# Mutations at the interface of a minibinder and an HK97 gp10 family protein

The target is an HK97 gp10 family phage protein from Gammaproteobacteria. Its site consists mainly of strands and adjoining loops, where arginines and lysines lie among aromatic side chains and accessible backbone groups.

Target sequence: MMDIEGYIKALEKARNALDQAADKILDEATKLRSEYWSSATSEDEKARYSFNVVKQESTIRIRWARMTPFRKAGGDIYRVVPKYLTINKGETYPVSKFKDAGPRELSLIVMYEAQLTTLRAELKKNRSIRQLISRRITENKKLL

Starting binder sequence: MDEFFDAAYKLVQELFSNGQITEEQVDMLLDIIADAAMAYDDDESDPDEVVRSVIRKFAEVLSQ

The 64-residue binder meets the site through helices 1 and 2. Each trial mutates the running best, and only improvements are carried forward. All structures and binding outcomes described here are computed, and none is measured.

## The F70 region and helix 3

The first trial, S17->H, replaces a helix 1 serine that hydrogen bonds to the backbone of target R71. It leaves the predicted hold on the target looser than that of the starting design. H17 bonds to target A73 instead, backbone to backbone, so the larger side chain appears to add nothing of its own.

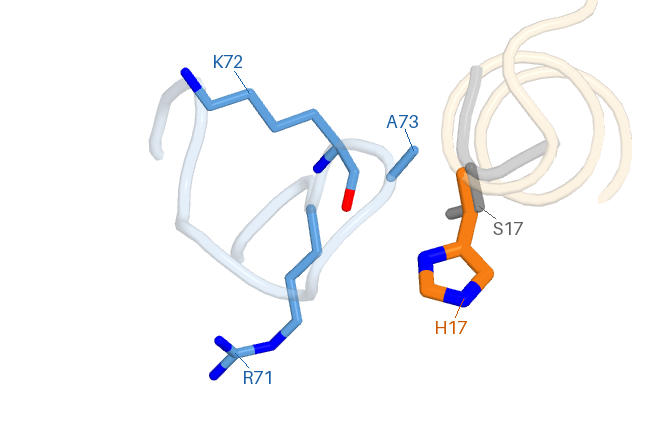
S17->H beside target R71, K72 and A73, with the old side chain gray, the new one orange and target residues blue. In every panel, a dashed line is a polar contact in that particular model; the description keeps to bonds found in a majority of the models.

S53->D alters a helix 3 serine that has no persistent contact with the target. With this mutation, binding is expected to be comparable. The aspartate finds no lasting partner either, and its charge is probably too far from the basic site to matter.

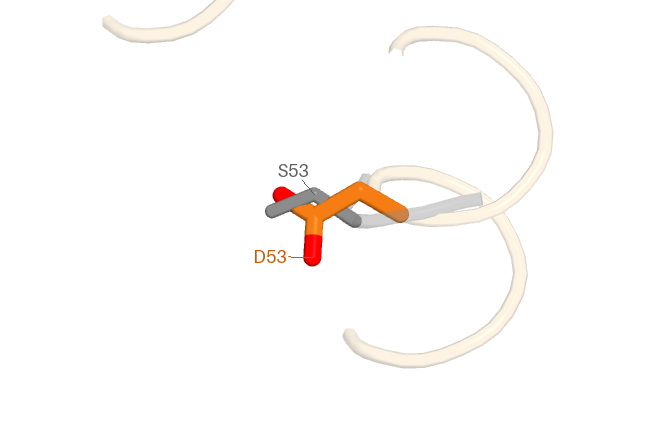
S53->D, with no target residue near enough to be drawn.

L30->M changes a helix 2 leucine that rests against target F70 and V81. The modelled hold loosens. Methionine keeps the F70 contact but loses V81, and binder D27 stops leaning on target Y78. Although binder D6 and V26 gain contacts, branched leucine seems to fit this hydrophobic patch better than a flexible, linear chain.

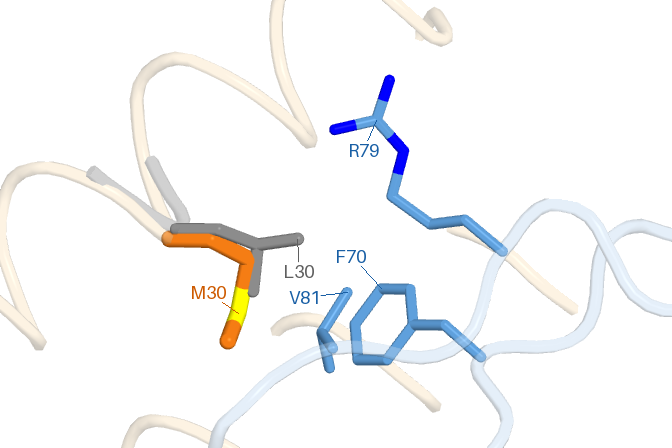
L30->M with target F70, R79 and V81.

## Polar contacts at target R63, P69 and R79

A37->S adds a hydroxyl to a helix 2 alanine that only grazes target Y84 and T86. The predicted consequence for complex formation is a gain, and this design becomes the running best. S37 hydrogen bonds to target R63, as does the backbone of binder A34, suggesting that a small polar group helps position the arginine. On helix 1, Q13 and S17 release the backbone of target R71, and Q13 bonds to that of target P69.

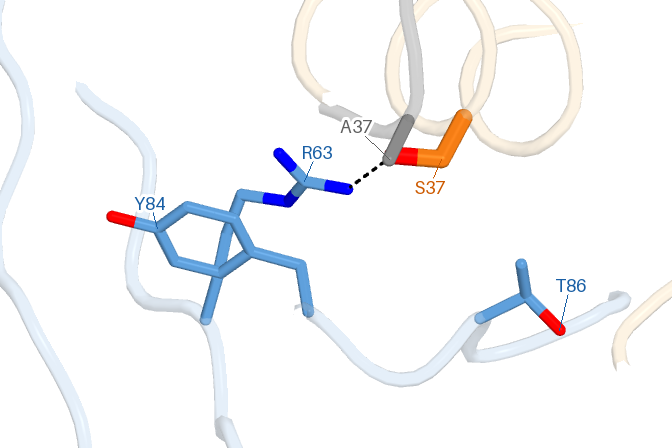
A37->S with target R63, Y84 and T86.

Q13->V replaces that glutamine, which lies against target F70 as well as bonding to P69. It leaves the computed hold far looser than in the running best. Valine still touches F70, but its short, nonpolar side chain cannot hydrogen bond, and binder D27 also loses target Y78. The missing backbone bond and valine's low helix propensity may both contribute.

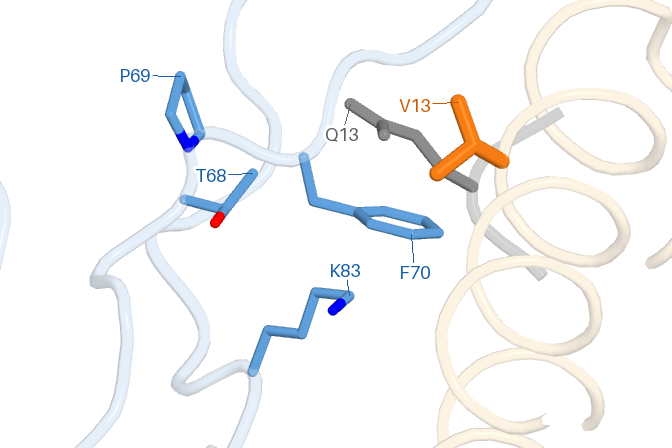
Q13->V with target T68, P69, F70 and K83.

S37->D puts a carboxylate in place of the binder hydroxyl that bonds to target R63. If it is made, binding is predicted to be far poorer. The binder cannot be placed reliably, so no new contacts can be described. Aspartate might seem a natural partner for arginine, but the space beside target Y84 and T86 may be too confined for a larger, charged group.

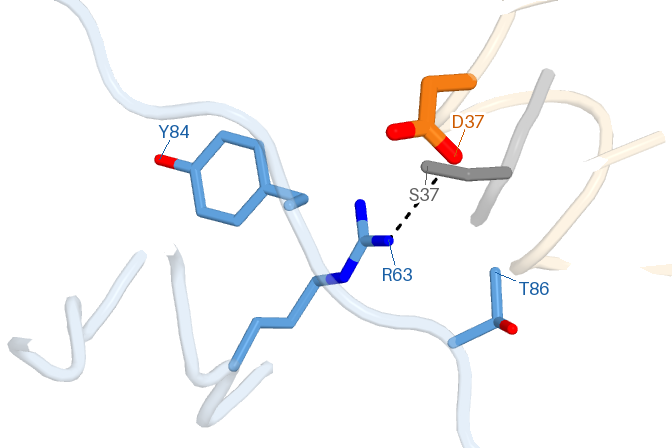
S37->D with target R63, Y84 and T86.

D27->L removes a helix 2 aspartate that forms a salt bridge with target R79 and both rests on and hydrogen bonds to target Y78. The predicted hold loosens. Leucine only brushes these residues, while binder D2 and Q13 lose their bonds to the target backbone. A hydrophobic side chain left largely exposed here is a plausible cost.

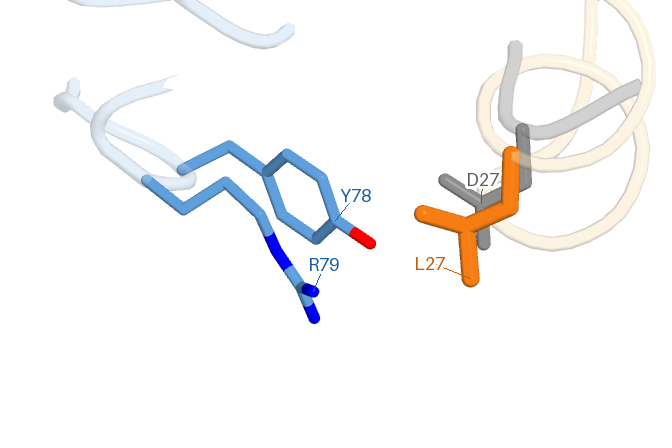
D27->L with target Y78 and R79.

D27->Q exchanges the same partner of target Y78 and R79 for a neutral amide. It makes essentially no difference to computed complex formation. Glutamine retains only a glancing contact with R79, so the salt bridge appears dispensable. Read alongside leucine, this suggests that polarity matters more than charge at position 27. The running best keeps D27.

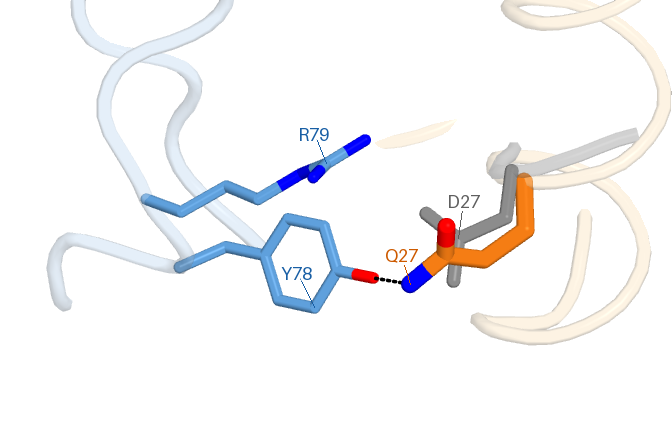
D27->Q with target Y78 and R79.

## The strands carrying target R61 and K83

M38->Y introduces a phenol ring where a helix 2 methionine lies against target R61. It leaves the modelled hold looser than that of the running best. Tyrosine contacts both R61 and R63 of the target, and nothing is lost elsewhere, so the contacts do not explain the decline.

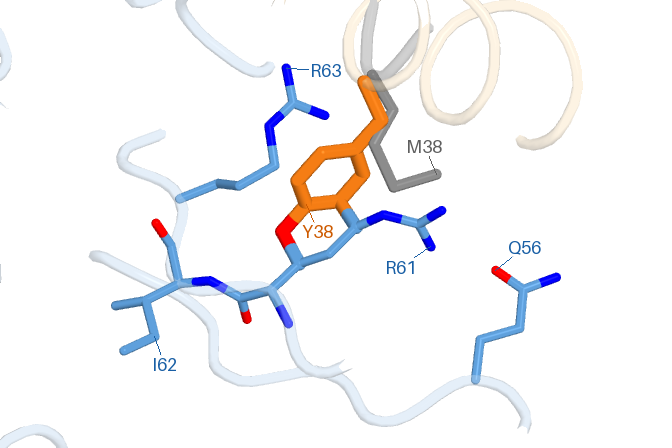
M38->Y with target Q56, R61, I62 and R63.

Y9->L replaces a helix 1 tyrosine that sits against target K83 and hydrogen bonds to the backbone of target Y84. With this substitution, binding is expected to be poorer. Leucine touches target F70 and K83 but makes no backbone bond. Binder A34 and S37 also release target R63, and binder Q13 switches from target P69 to R71. Hydrophobic contact alone seems not to replace tyrosine's polar anchor.

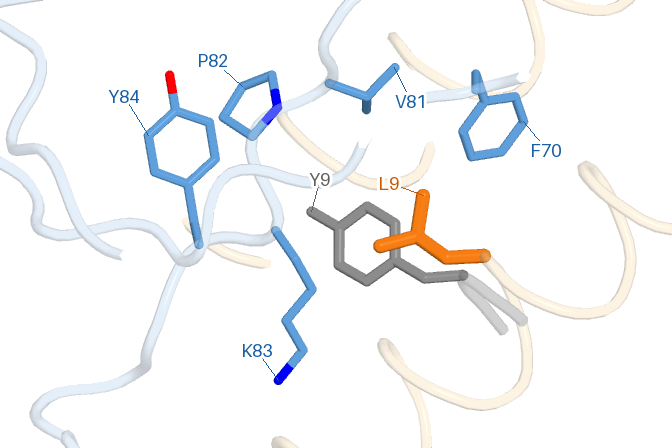
Y9->L with target F70, V81, P82, K83 and Y84.

## The T86 loop and neighbouring strands

D42->N neutralises a helix 2 aspartate that forms a salt bridge with target R61. The computed hold loosens. Asparagine hydrogen bonds to R61 instead. Binder D41 gains a salt bridge to target R63 but no longer rests on target I87, and binder A34 loses its bond to R63. The weaker pairing, the rearrangement or both may be responsible.

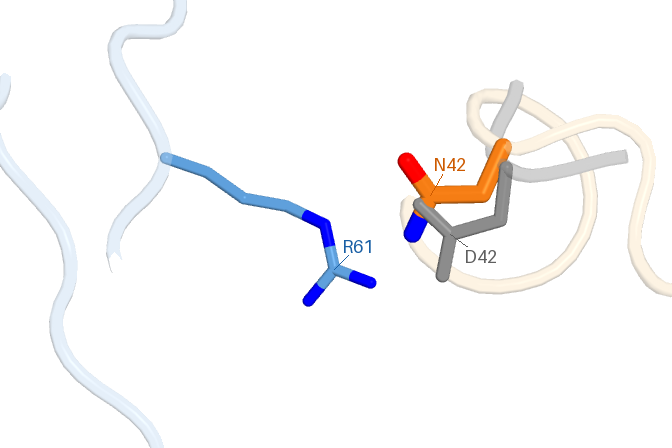
D42->N with target R61.

D41->K reverses the charge of a helix 2 residue that nestles against target T86 and I87 and bonds to the backbone of I87 and N88. The predicted consequence for complex formation is a loss. Lysine keeps touching I87 and reaches along the target loop to the G90 backbone and a salt bridge with E91. These links apparently do not compensate for a short carboxylate suited to accepting bonds from the nearer backbone.

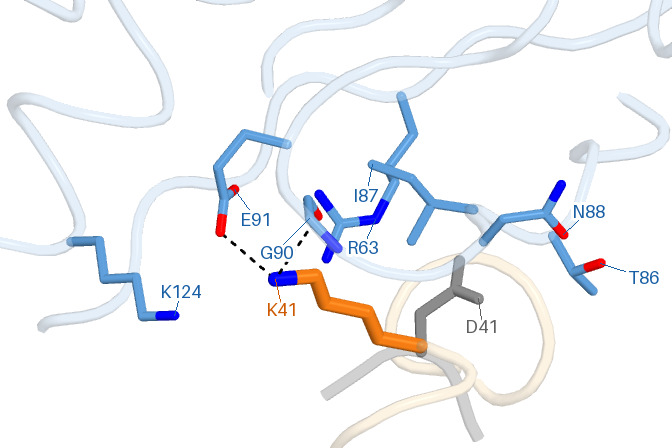
D41->K with target residues including T86, I87, N88, G90 and E91.

Y9->W enlarges the binder ring that contacts target K83 and bonds to the Y84 backbone. It leaves the predicted hold looser than in the running best. Tryptophan spreads across target T68, F70, V81 and K83, but the Y84 bond disappears, as does the bond from binder D2 to the target T86 backbone. Leucine also forfeits the Y84 bond, suggesting that it counts for more than broader contact.

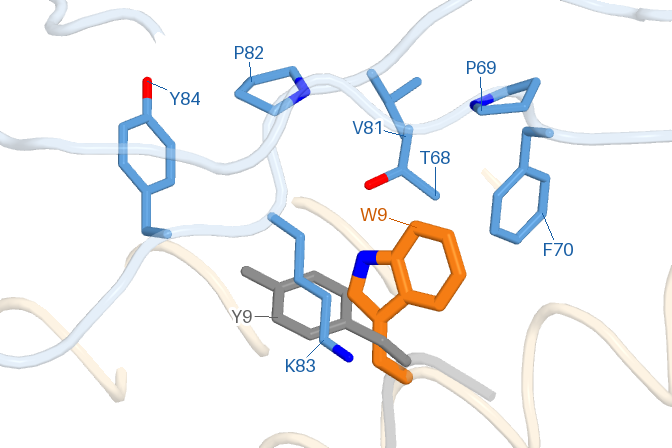
Y9->W with target residues including T68, F70, V81, K83 and Y84.

D41->Y sets a bulky ring where the binder's aspartate fits against the target loop from T86 to N88. If it is made, binding is expected to be far poorer. No dependable bound arrangement emerges, leaving the new contacts unknown. As with lysine, the likely problem is loss of the close fit to the loop backbone, perhaps aggravated by a rigid ring that cannot bend away.

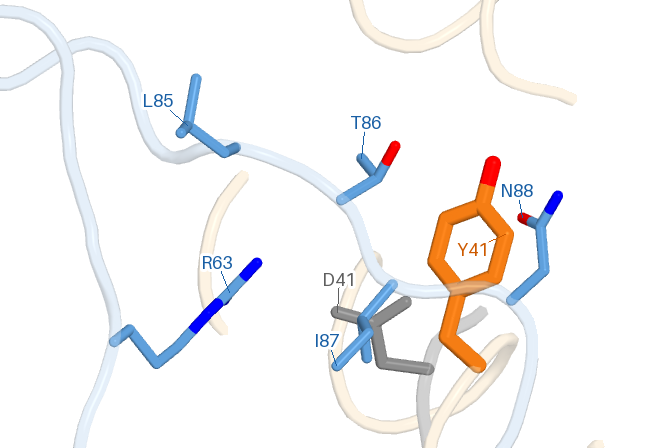
D41->Y with target R63, L85, T86, I87 and N88.

M38->F substitutes a phenyl ring for the methionine lying against target R61. The modelled hold tightens, and the mutation joins S37 in the running best. F38 contacts target V54, R61, R63 and Y84. Binder D35 gains a hydrogen bond to target Q56, while R63 trades its bonds to binder A34 and S37 for salt bridges with binder D41 and D42. The ring probably fills this surface better than methionine, whereas tyrosine's extra hydroxyl may prevent the same seating.

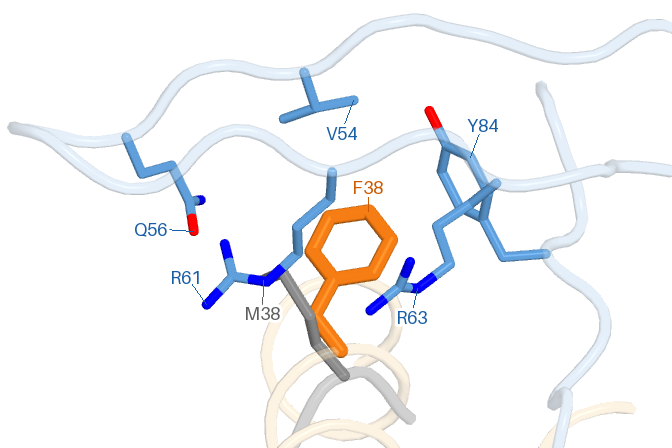
M38->F with target V54, Q56, R61, R63 and Y84.

D42->P removes the binder aspartate that now pairs with both target R61 and R63. Predicted complex formation is about the same, so D42 stays. Proline lies against target I87, N88 and K89, and other contacts shift: binder D6 gains a salt bridge to target K83, while binder Y9 and D35 lose hydrogen bonds. The new loop contact, which asparagine does not make in the earlier background, may offset the lost charge.

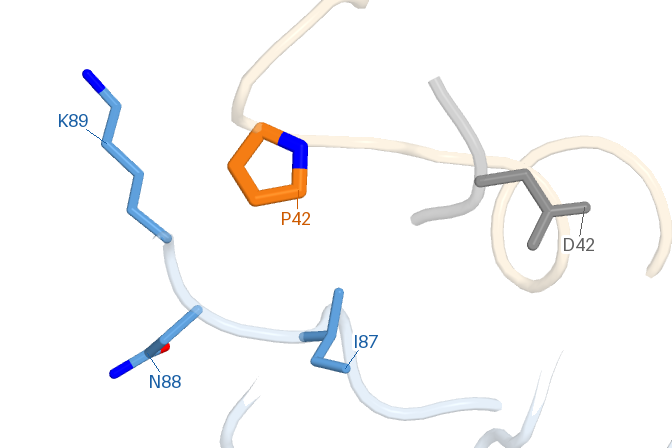
D42->P with target I87, N88 and K89, the old binder overlaid on the new pose.

## The whole interface

The best design overall is A37->S + M38->F, which is predicted to bind far better than the starting design and has a confidently modelled interface.

Final binder sequence: MDEFFDAAYKLVQELFSNGQITEEQVDMLLDIIADASFAYDDDESDPDEVVRSVIRKFAEVLSQ

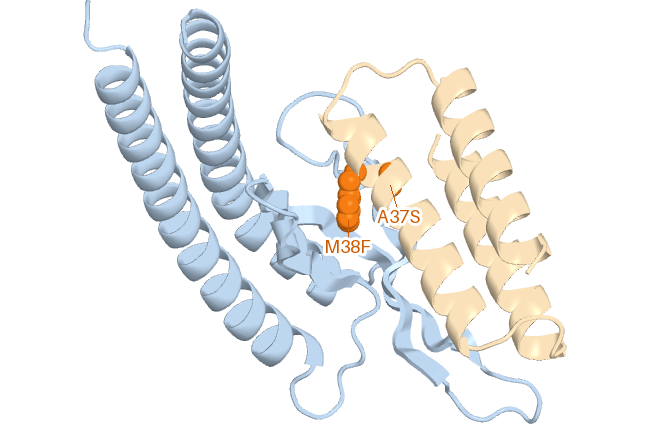
The final complex, with the target pale blue, the binder pale orange and side chains that differ from the start as orange spheres.

The predictions favor a binder that bonds to the target's backbone while covering the hydrophobic surfaces nearby. On helix 1, this means tyrosine at position 9 for the backbone of target P82 and Y84, glutamine at 13 for target P69 and F70, and serine over histidine at 17. Binder D2, F5, V12 and F16 also make contacts, as do E23, A34, D35 and Y40 on helix 2, but their preferences are untested.

On helix 2, the predictions favor leucine at 30 against target F70 and V81, phenylalanine at 38 among target V54, R61, R63 and Y84, and aspartate at 41 against the target loop. Position 37 suits a small, neutral serine, although its bond to R63 is absent once F38 is present. Position 27 accepts aspartate or glutamine, and 42 accepts aspartate or proline.

The substitutions most to avoid are valine at 13, aspartate at 37 and tyrosine at 41. Leucine or tryptophan at 9, leucine at 27, methionine at 30, tyrosine at 38, lysine at 41 and asparagine at 42 also weaken predicted binding. Even on this basic, aromatic site, the predictions favor side chains that fit their immediate surroundings over added negative charge or bulk alone.